Scientist: One arginine stands out on this target, in a loop, its positive charge offered to whatever antibody lands there. The target is a site-specific integrase from Halobacteria, and its sequence, perhaps one domain of the protein, is here: MPRADVDVPDRPDDAPGVRDVEYWLGVYKTVDDVPDRYRLESFEARFRDEDTWGEYLATRDDLAESTKKNSWYPCGDRFKKYMREEVGRHHALPHPEDVEAYLAHIRDGGYSIKVTERSDNTVYYQHLSPLKTFFNWLVHHVDYPHVYNPILLAGHAGGVTREVWYWQTDYKPDYGDRNDE
Scientist: The starting antibody Fv, heavy chain (HC) then light chain (LC), each numbered sequentially, is here: VH: QVQLVQSGAEVKKPGSSVKVSCKASGGLFRSDFISWVRQAPGQGLEWMGWIDVEEDTPNYAQKFQGRVIITADESSNTAYMELNSLKSEDTAVYYCAKGIEFKYGGKTHVNPFAFDIWGQGTMVTVSS VL: DIVLTQTPLSLPVSLGDQASISCRSSQSYVEYDDDTQFHWYLQKPGQSPKLLIYKVSNRASGVPDRFSGSGSGTDFTLKISRVEAEDLGVYFCSQLFQFPPLTFGAGTKLELK

Predicted complex (target, then binder):
């Protein structure tokens, strides 16, 4: 469920700053702007039986073994499971609405036996950010058809994705007494 | 006020293990990452790893993979760092650290990567 | 692993001088992220490190405005407009590139001439 009291900036009209999700968008702001032949669901046959997440992780020589094992493989496994079981589409091919529903489920404690909800910190760093980097990789890779990042479109559309994005990019510390009432 | 209090100094023989504790008070623990950073005498800072307390998920610098175990106990607000197969070059001060807390939307959050609060340090001396 | 190269390693000053410390990352943030986790710390002898600047240019609480941080891409700078005695010690940069490992620079010792 989205958190009702998160202070999320309005969408900028003109020139977004680097903290705005809109700065990182390509030419397409919503799926409706995307011609049908470029929408990600059009590419299911291209990705059938491909472990695209695994291909991506093979390029990440900068990540330590424990980071891949403990964080990034589980991140991909959860997303693959969600896309297969709840959406019925390959994990490289979500709609922005699929991303939003997934991250909302994650924030509500989805796939955890330990917690009944997650902090926005955890949602960003363990769930949203790895997926964001995956789709950025696909968008910039010559062998893949991606012309938009569905994480960024989801953040533009609103909801939990946008709330979590702006938690990370717009935070300011409160350095008074940390235990002040 | 936010504090991290570490266990006392240790003297160890090569090949043994050490387990340092880090008790947090006065801040967010569950939604934080607790990092471990060491500093050999006269040397710089070296990040060893952290634990995402909420996800119970440690990540380690590759150098320490296989020798370090980082855990957390939410019931006592305490993180632990265990370093195995000690060598003389492991002689260092070991710090735990937690991220800067901030308020956003009426709630307190943490940036776990800007280490605002540090423990007092635990000297571990490894000598034969 | 991303390497942070600090220069100079030692910076002798007189009180009241302007000081500038550089930190260069072996990899650019521009490719990956709007979230620049680049920070500066000061460590005085016998003390734990103290956070000065977080996310490139934001002063931590209680840090005087004579400290400023700037930079982008691979190059980051800490400036002290007028060095005071309490500013002496070793300065470390740190950065995180998307996800662990977090790395530190080797340190710059700010000391009296």
């Amino acid at each position: 469920m989205p958190r009702a009291d998160v202070d999320v900036p309005d969408r900028p009209d003109d020139a977004p700053g680097v903290r705005d999700v809109e700065y990182w968008l390509g030419v397409y702001k919503t799926v409706d702007d995307v011609p049908d032949r470029y929408r990600l669901e059009s590419f299911e046959a291209r990705f059938r039986d491909e472990d695209t997440w695994g291909e991506y992780l093979a390029t990440r020589d900068d990540l330590a073994e424990s980071t891949k094992k403990n964080s990034w493989y589980p991140c991909g496994d959860r997303f693959k499971k969600y896309m297969r079981e709840e959406v019925g589409r390959h994990h490289a091919l979500p709609h922005p609405e699929d991303v939003e529903a997934y991250l909302a489920h994650i924030r509500d404690g989805g796939y955890s036996i330990k917690v009944t909800e997650r902090s926005d910190n955890t949602v960003y760093y363990q769930h949203l950010s790895p997926l964001k980097t995956f789709f950025n990789w696909l968008v910039h890779h010559v062998d893949y058809p991606h012309v938009y990042n569905p994480i960024l479109l989801a953040g533009h559309a609103g909801g939990v994705t946008r709330e979590v994005w702006y938690w990370q990019t717009d935070y300011k510390p409160d350095y008074g007494d940390r235990n002040d009432e | 006020q936010v504090q991290l209090v570490q266990s006392g100094a240790e003297v160890k023989k090569p090949g043994s293990s050490v387990k340092v504790s880090c008790k947090a008070s006065g801040g967010l623990f569950r939604s934080d990452f607790i990092s471990w950073v060491r500093q050999a005498p006269g040397q710089g800072l070296e990040w060893m790893g952290w634990i995402d307390v909420e996800e119970d998920t440690p990540n380690y610098a590759q150098k320490f993979q296989g020798r370090v175990i980082i855990t957390a106990d939410e019931s006592s607000n305490t993180a632990y760092m265990e370093l195995n197969s000690l060598k003389s070059e492991d002689t260092a001060v070991y710090y735990c650290a937690k991220g800067i807390e901030f308020k956003y939307g009426g709630k307190t959050h943490v940036n776990p990567f800007a280490f605002d609060i540090w423990g007092q340090g635990t000297m571990v001396t490894v000598s034969s | 692993d991303i390497v942070l190269t600090q220069t100079p390693l030692s910076l002798p000053v007189s009180l009241g001088d302007q000081a500038s410390i550089s930190c260069r990352s072996s990899q650019s943030y521009v490719e990956y992220d709007d979230d620049t986790q680049f920070h500066w710390y000061l460590q005085k002898p016998g003390q734990s490190p103290k956070l000065l600047i977080y996310k490139v240019s934001n002063r931590a609480s209680g840090v005087p405005d004579r400290f400023s941080g700037s930079g982008s891409g691979t190059d980051f700078t800490l400036k002290i407009s007028r060095v005071e005695a309490e500013d002496l010690g070793v300065y470390f940069c740190s950065q995180l590139f998307q996800f662990p490992p977090l790395t530190f620079g080797a340190g710059t010792k700010l000391e009296l001439k």
Scientist: How does the antibody treat that arginine?

Colleague: It is the target's Arg118, and HC Glu55 forms a salt bridge with it, while HC Glu54 packs beside it and hydrogen-bonds to the target's Ser119 and Thr122. Elsewhere the heavy chain lies along the target's Ser66 to Ser71, and the light chain reaches Tyr125, Lys132 and Gln168. Every structure and ranking here comes from a structure prediction model, and no experiment has checked them.

Scientist: The first variant pairs HC F33N, in CDR-H1, with LC K55R, in CDR-L2. How does it do?

Colleague: It ranks higher and becomes the baseline. HC Phe33 only grazes the target's Asn121 and Gln126, and Asn33 still grazes Asn121. LC Lys55 hydrogen-bonds to the backbone of Gln168; Arg55 keeps that bond and adds packing on Thr169, despite sitting near the like-charged Arg19. Arginine's larger polar group may help, but the two swaps are not separated.

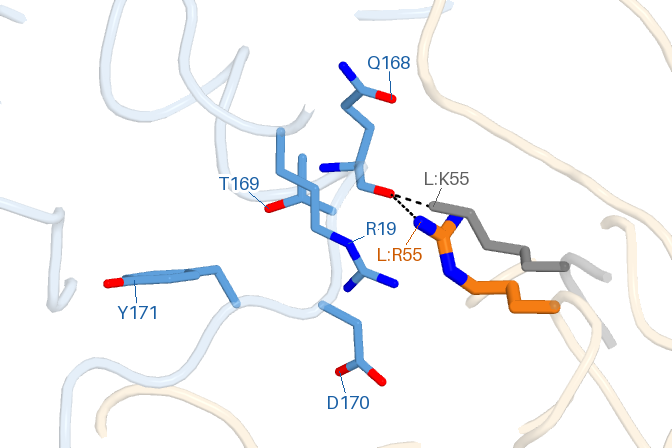
LC K55R beside target residues Arg19, Gln168, Thr169, Asp170 and Tyr171, with the old side chain in gray, the new one in orange and the target in blue. Dashes in these pictures mark polar contacts in a single prediction; a bond that most other predictions lack is treated as absent in the text.

Scientist: Next, HC P58Y in CDR-H2 together with HC K107N in CDR-H3?

Colleague: Predicted affinity is far lower, so the baseline stays. Pro58 offers a backbone hydrogen bond to the target's Asn70; Tyr58 bonds to and packs on Asn70 through its side chain instead. Asn107 swaps a like-charge approach to Arg3 for a hydrogen bond to the backbone of Ala4. Both local changes look reasonable, yet HC Arg30, Tyr60 and Gln62 each lose a hydrogen bond to the target. The bulkier tyrosine may disturb its surroundings, though either swap could be to blame.

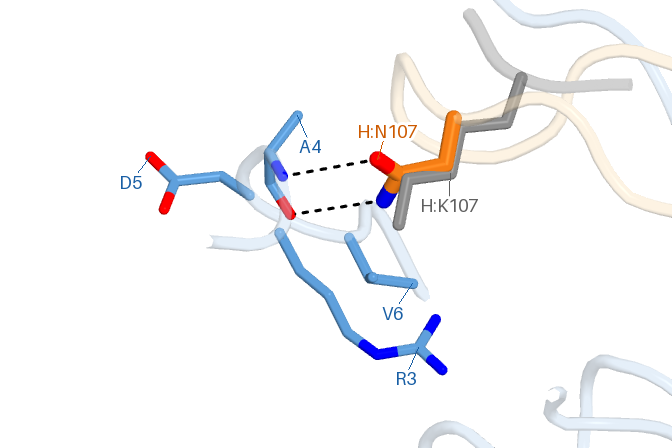
HC K107N beside target residues Arg3, Ala4, Asp5 and Val6.

Scientist: And LC D33G in CDR-L1 with LC F99H in CDR-L3?

Colleague: Predicted binding is improved, and this pair is carried forward. Asp33 gives up its salt bridge with the target's Lys132, but the neighbouring LC Asp34 takes one up and also hydrogen-bonds to Tyr124. Position 99 moves from packing on Trp72 and Tyr125 to packing on Leu63. One acid facing Lys132 may be enough, though the pair doesn't show which swap matters more.

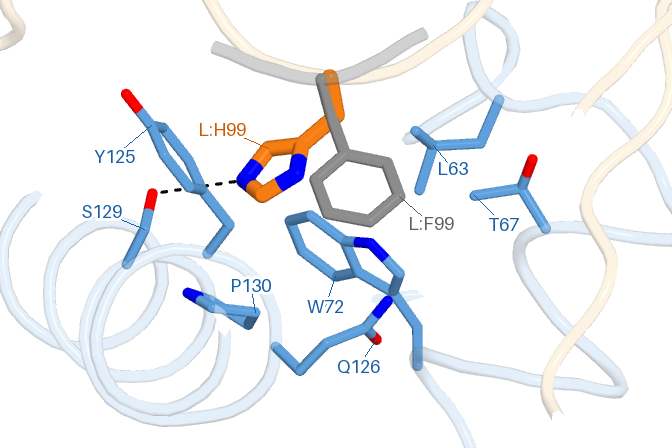
LC F99H beside target residues Leu63, Thr67, Trp72, Tyr125, Gln126, Ser129 and Pro130.

Scientist: HC P58L comes alone. What happens?

Colleague: It is expected to be a much weaker binder, and the baseline holds. Pro58's backbone hydrogen bond to Asn70 disappears, and Leu58 merely grazes that residue. HC Asp52 and HC Gln62 also lose hydrogen bonds, to Thr122 and the backbone of Glu65. Leucine's side chain cannot hydrogen-bond, so it probably has nothing to offer Asn70 in return. Here the drop belongs to position 58 alone.

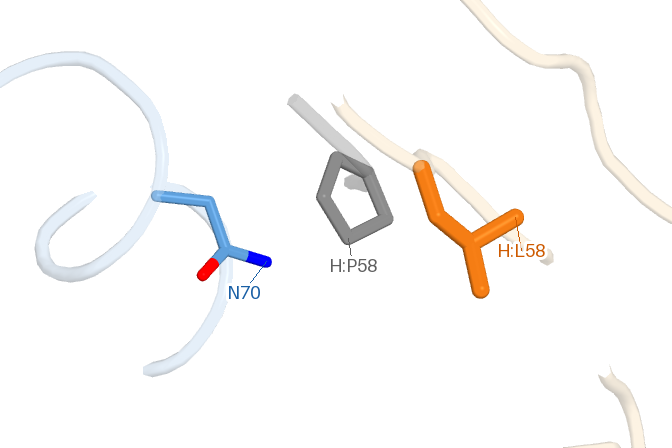
HC P58L beside target residue Asn70.

Scientist: What about LC S57N, in CDR-L2?

Colleague: Predicted to be harmless: it ranks about level, and the baseline is kept. Ser57 has no steady contact with the target, and Asn57 only brushes Lys172. With so little touching before or after, a small effect is unsurprising.

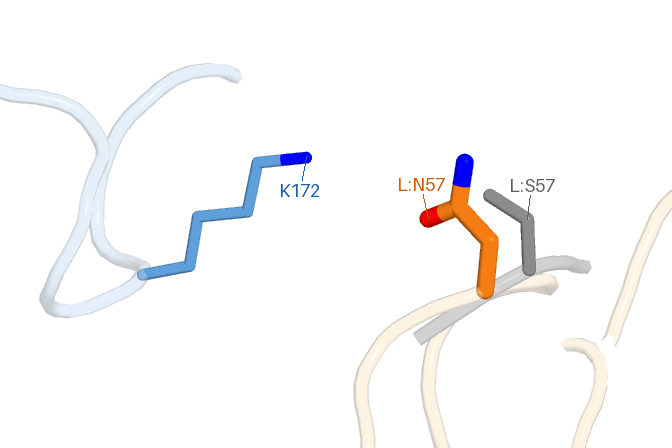
LC S57N beside target residue Lys172.

Scientist: Then HC T57S in CDR-H2, joined by LC N58L in CDR-L2?

Colleague: Predicted binding is essentially unchanged, and the pair is not adopted. HC Thr57 packs on Asn70; Ser57 hydrogen-bonds to that residue's backbone and to Ser71. LC Asn58 packs on Tyr175, and Leu58 loses that contact. Serine keeps threonine's hydroxyl, which may be why the site tolerates it, although a gain from one swap could be hiding a loss from the other.

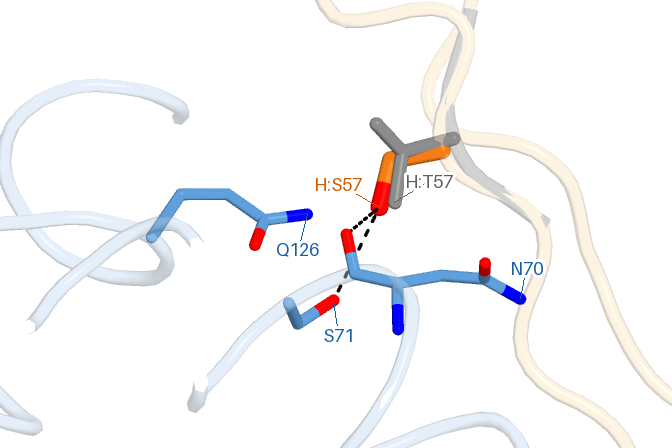
HC T57S beside target residues Asn70, Ser71 and Gln126.

Scientist: HC F102Y, in CDR-H3, with LC H99F, which returns phenylalanine to that light-chain position?

Colleague: This one ranks lower, so LC His99 and HC Phe102 both stay. Phe102 packs on the target's Trp167, whereas Tyr102 turns to Asp170, packing and hydrogen-bonding there. LC Phe99 trades Leu63 for Thr67, Ser71 and Tyr125. Losing the aromatic contact with Trp167 may cost something, but the two swaps cannot be told apart.

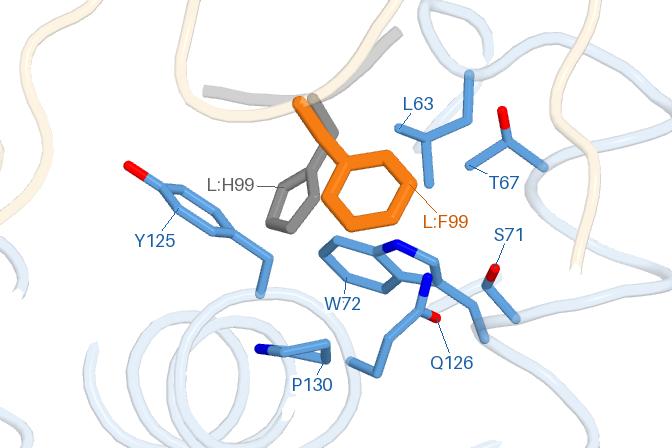
LC H99F beside target residues Leu63, Thr67, Ser71, Trp72, Tyr125, Gln126 and Pro130.

Scientist: HC R30Y in CDR-H1 and HC T57P in CDR-H2?

Colleague: Predicted to be very harmful, and the baseline stands. Arg30 grazes Val115, and Tyr30 finds no steady partner. Pro57 still packs on Asn70, as threonine does, but it has no hydroxyl. Nearby, HC Ser31 loses its backbone hydrogen bond to Asn121 and HC Gln62 its bond to the backbone of Glu65. Proline's rigidity may strain the loop, though the contacts don't settle which swap does the damage.

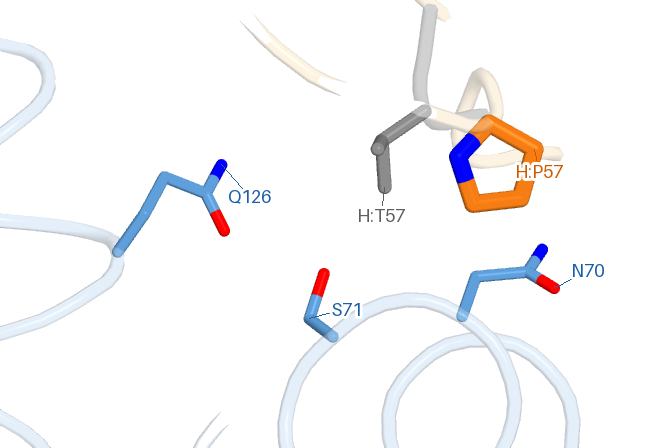
HC T57P beside target residues Asn70, Ser71 and Gln126.

Scientist: HC G105S, in CDR-H3?

Colleague: No real change in predicted affinity, so glycine remains. Gly105 grazes the target's Asp5, and Ser105 packs on it. The extra contact is small, which probably explains why it buys nothing visible.

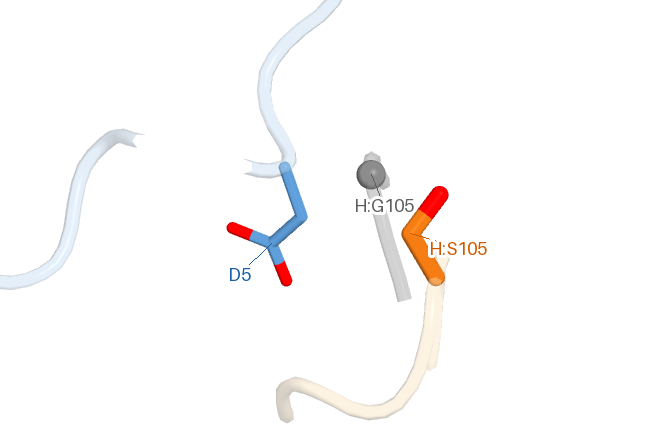
HC G105S beside target residue Asp5.

Scientist: Now HC E55D, at the residue facing Arg118, plus LC Y32F in CDR-L1?

Colleague: It is expected to be a weaker binder, and neither swap is kept. Asp55 holds the salt bridge with Arg118 and the packing on Thr122, and gains a hydrogen bond to His127, but no longer packs on Arg118. LC Phe32 keeps its backbone bond to Lys132 and its packing on Lys132 and Asn136. The shorter acid may fit Arg118 less snugly; the loss of tyrosine's hydroxyl could matter too.

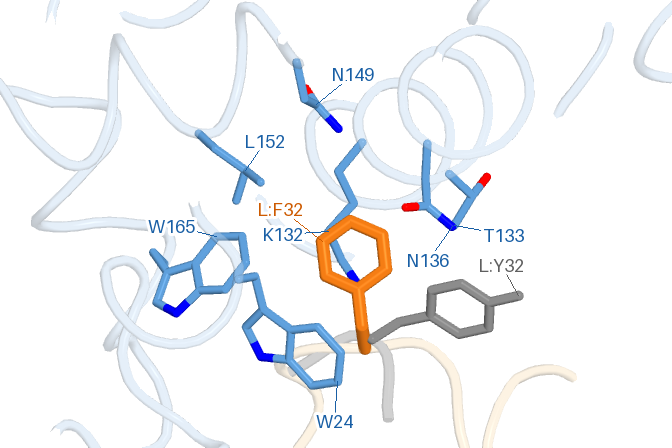
LC Y32F beside target residues Trp24, Lys132, Thr133, Asn136, Asn149, Leu152 and Trp165.

Scientist: HC F113I, at the end of CDR-H3?

Colleague: Predicted to be harmless, ranking level with the baseline, which is retained. Both Phe113 and Ile113 pack on the target's Tyr125, so a greasy side chain of either shape seems to serve. Some hydrogen bonds elsewhere disappear, including HC Asp52's to Gln126, without a visible penalty.

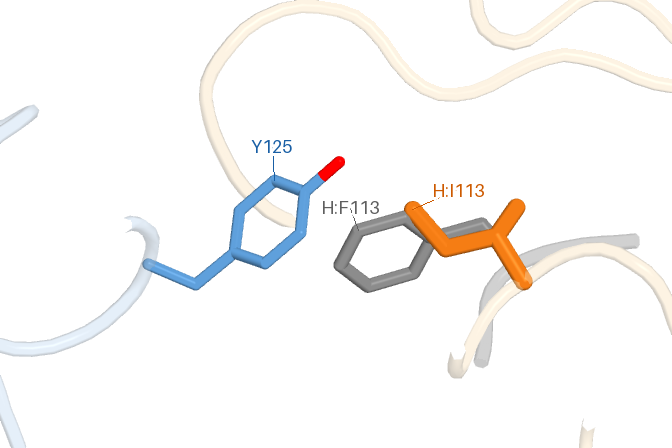
HC F113I beside target residue Tyr125.

Scientist: HC E55D again, this time with HC V110G in CDR-H3?

Colleague: Predicted binding is greatly reduced, and the baseline is unchanged. Asp55 behaves as before, keeping the salt bridge but losing its packing on Arg118. Val110 grazes Asn121 and Trp167; Gly110 grazes Trp167 and Asp170. Glycine could loosen the loop, but the contacts alone don't account for so large a fall.

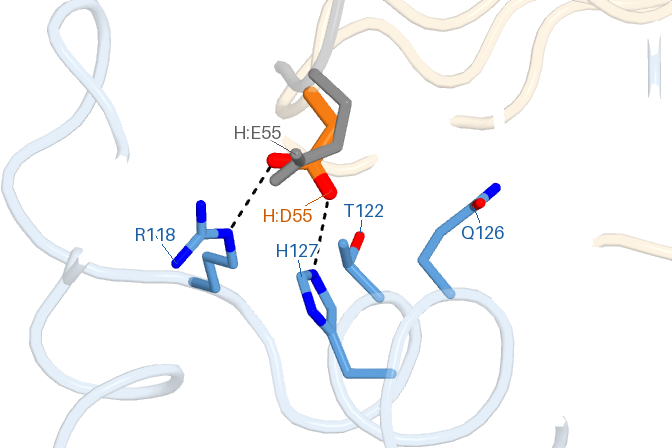
HC E55D beside target residues Arg118, Thr122, Gln126 and His127.

Scientist: HC V53S in CDR-H2 with HC K103L in CDR-H3?

Colleague: It ranks far lower and is dropped. Ser53 makes a backbone hydrogen bond to the target's Lys114, where Val53 only grazes it. Lys103 hovers near Lys172 and Asp174, while Leu103 has no steady contact. Leucine gives up a positive charge near Asp174, which may hurt, but these contacts are too weak to explain the size of the drop.

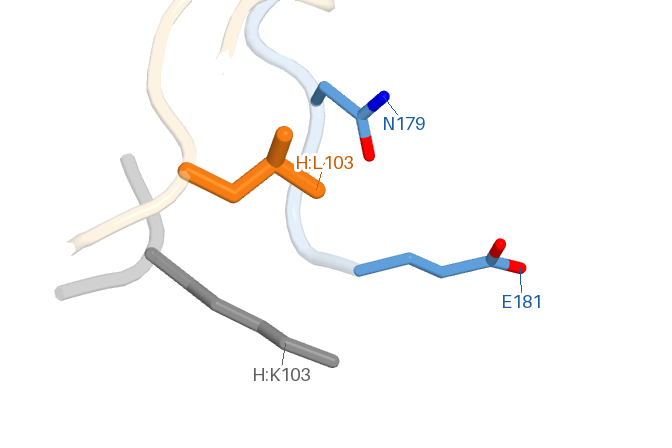
HC K103L beside target residues Asn179 and Glu181.

Scientist: HC D52V, a single swap in CDR-H2?

Colleague: Predicted to be helpful: it ranks higher and becomes the new baseline. Asp52 hydrogen-bonds to Thr122 and Gln126, and Val52 replaces those bonds with packing on Gln126. An acid holds water tightly and must shed some to sit against the target, so the neutral side chain may come out ahead. Since nothing else changes, the gain belongs to this position.

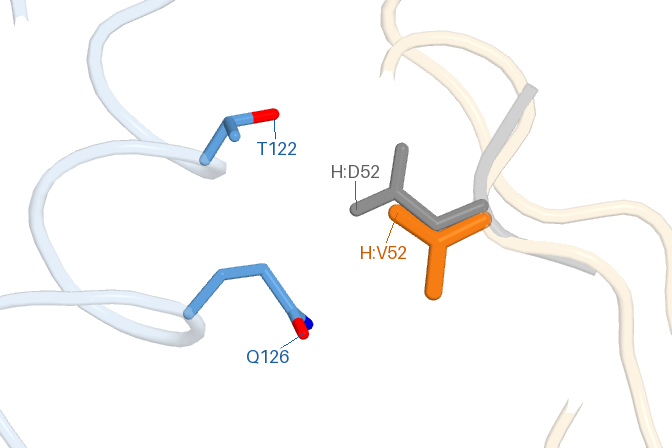
HC D52V beside target residues Thr122 and Gln126.

Scientist: HC E54L, also in CDR-H2, with LC D34N in CDR-L1?

Colleague: Predicted affinity falls sharply, and both acids stay. Glu54 packs on Arg118 and hydrogen-bonds to Ser119 and Thr122; Leu54 packs on Val115 instead. LC Asn34 keeps the bond to Tyr124 but not the salt bridge with Lys132. The whole modelled pose shifts as well. Each swap removes a negative charge near a basic target residue, a likely cost, but their shares are unknown.

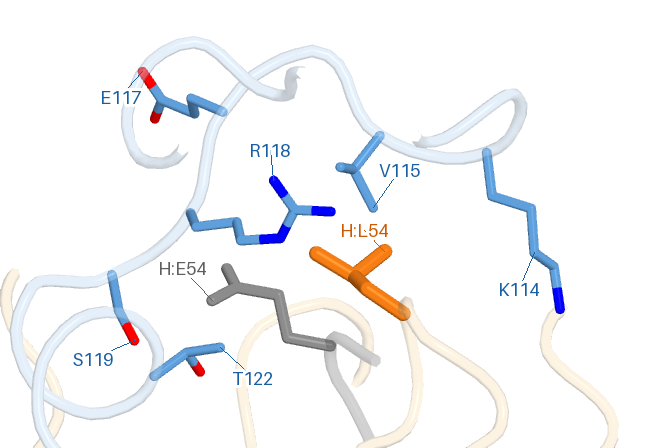
HC E54L beside target residues Lys114, Val115, Glu117, Arg118, Ser119 and Thr122.

Scientist: And HC V53P with LC D35M, in CDR-L1?

Colleague: It ranks lower, so the baseline survives. Pro53 retains the backbone hydrogen bond to Lys114. LC Asp35 hydrogen-bonds to Tyr125, and Met35 cannot, though it keeps the backbone bond to Gln168 and packs there and on Thr169. Losing the polar partner for Tyr125 is a plausible cause, with the proline not excluded.

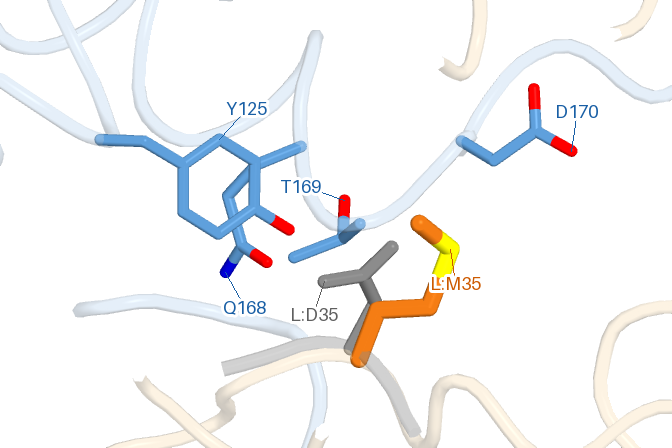
LC D35M beside target residues Tyr125, Gln168, Thr169 and Asp170.

Scientist: So which design ends up best?

Colleague: The one carrying HC F33N and D52V with LC D33G, K55R and F99H. It is predicted to be a far stronger binder than the start, and its modelled interface is confident. Its sequence is here: VH: QVQLVQSGAEVKKPGSSVKVSCKASGGLFRSDNISWVRQAPGQGLEWMGWIVVEEDTPNYAQKFQGRVIITADESSNTAYMELNSLKSEDTAVYYCAKGIEFKYGGKTHVNPFAFDIWGQGTMVTVSS VL: DIVLTQTPLSLPVSLGDQASISCRSSQSYVEYGDDTQFHWYLQKPGQSPKLLIYRVSNRASGVPDRFSGSGSGTDFTLKISRVEAEDLGVYFCSQLFQHPPLTFGAGTKLELK

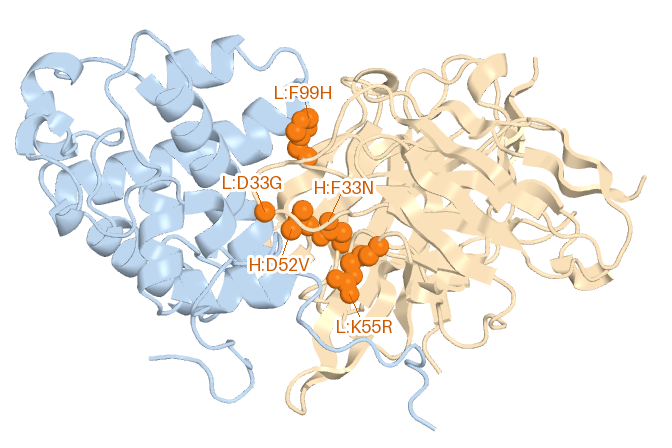
The whole final complex, with the target in pale blue, the binder in pale orange and the side chains that differ from the start as orange spheres.

Scientist: What does this target want from a binder, then?

Colleague: The predictions favor acids opposite its basic patches. HC Glu54 and Glu55 serve Arg118, Ser119 and Thr122, and LC Asp34 and Asp35 serve Lys132 and Tyr125. Shortening HC Glu55 to aspartate ranks lower both times, always with a companion swap. Acid isn't welcome everywhere, though: at HC 52, facing Gln126, valine does better by itself.

HC Pro58 is best left alone, as its backbone bond to Asn70 goes missing in both losing variants, and leucine fails unaided. Beside it, HC 57 seems to accept a small hydroxyl side chain, while proline arrives with a large drop. HC 53 is best kept as valine for now, since serine and proline both come with losses the contacts don't explain.

In CDR-H3, an aromatic at 102 suits Trp167, with phenylalanine favored over tyrosine in a paired test, and a greasy residue at 113 suits Tyr125. On the light chain, histidine at 99 fits near Arg60, Asp62 and Leu63, and Arg55 can pair with Asp170, though both arrived with partners. LC 57 and HC 105 matter little in the swaps tried. The things to avoid are losing acids near Arg118 or Lys132 and disturbing the backbone contact at Asn70.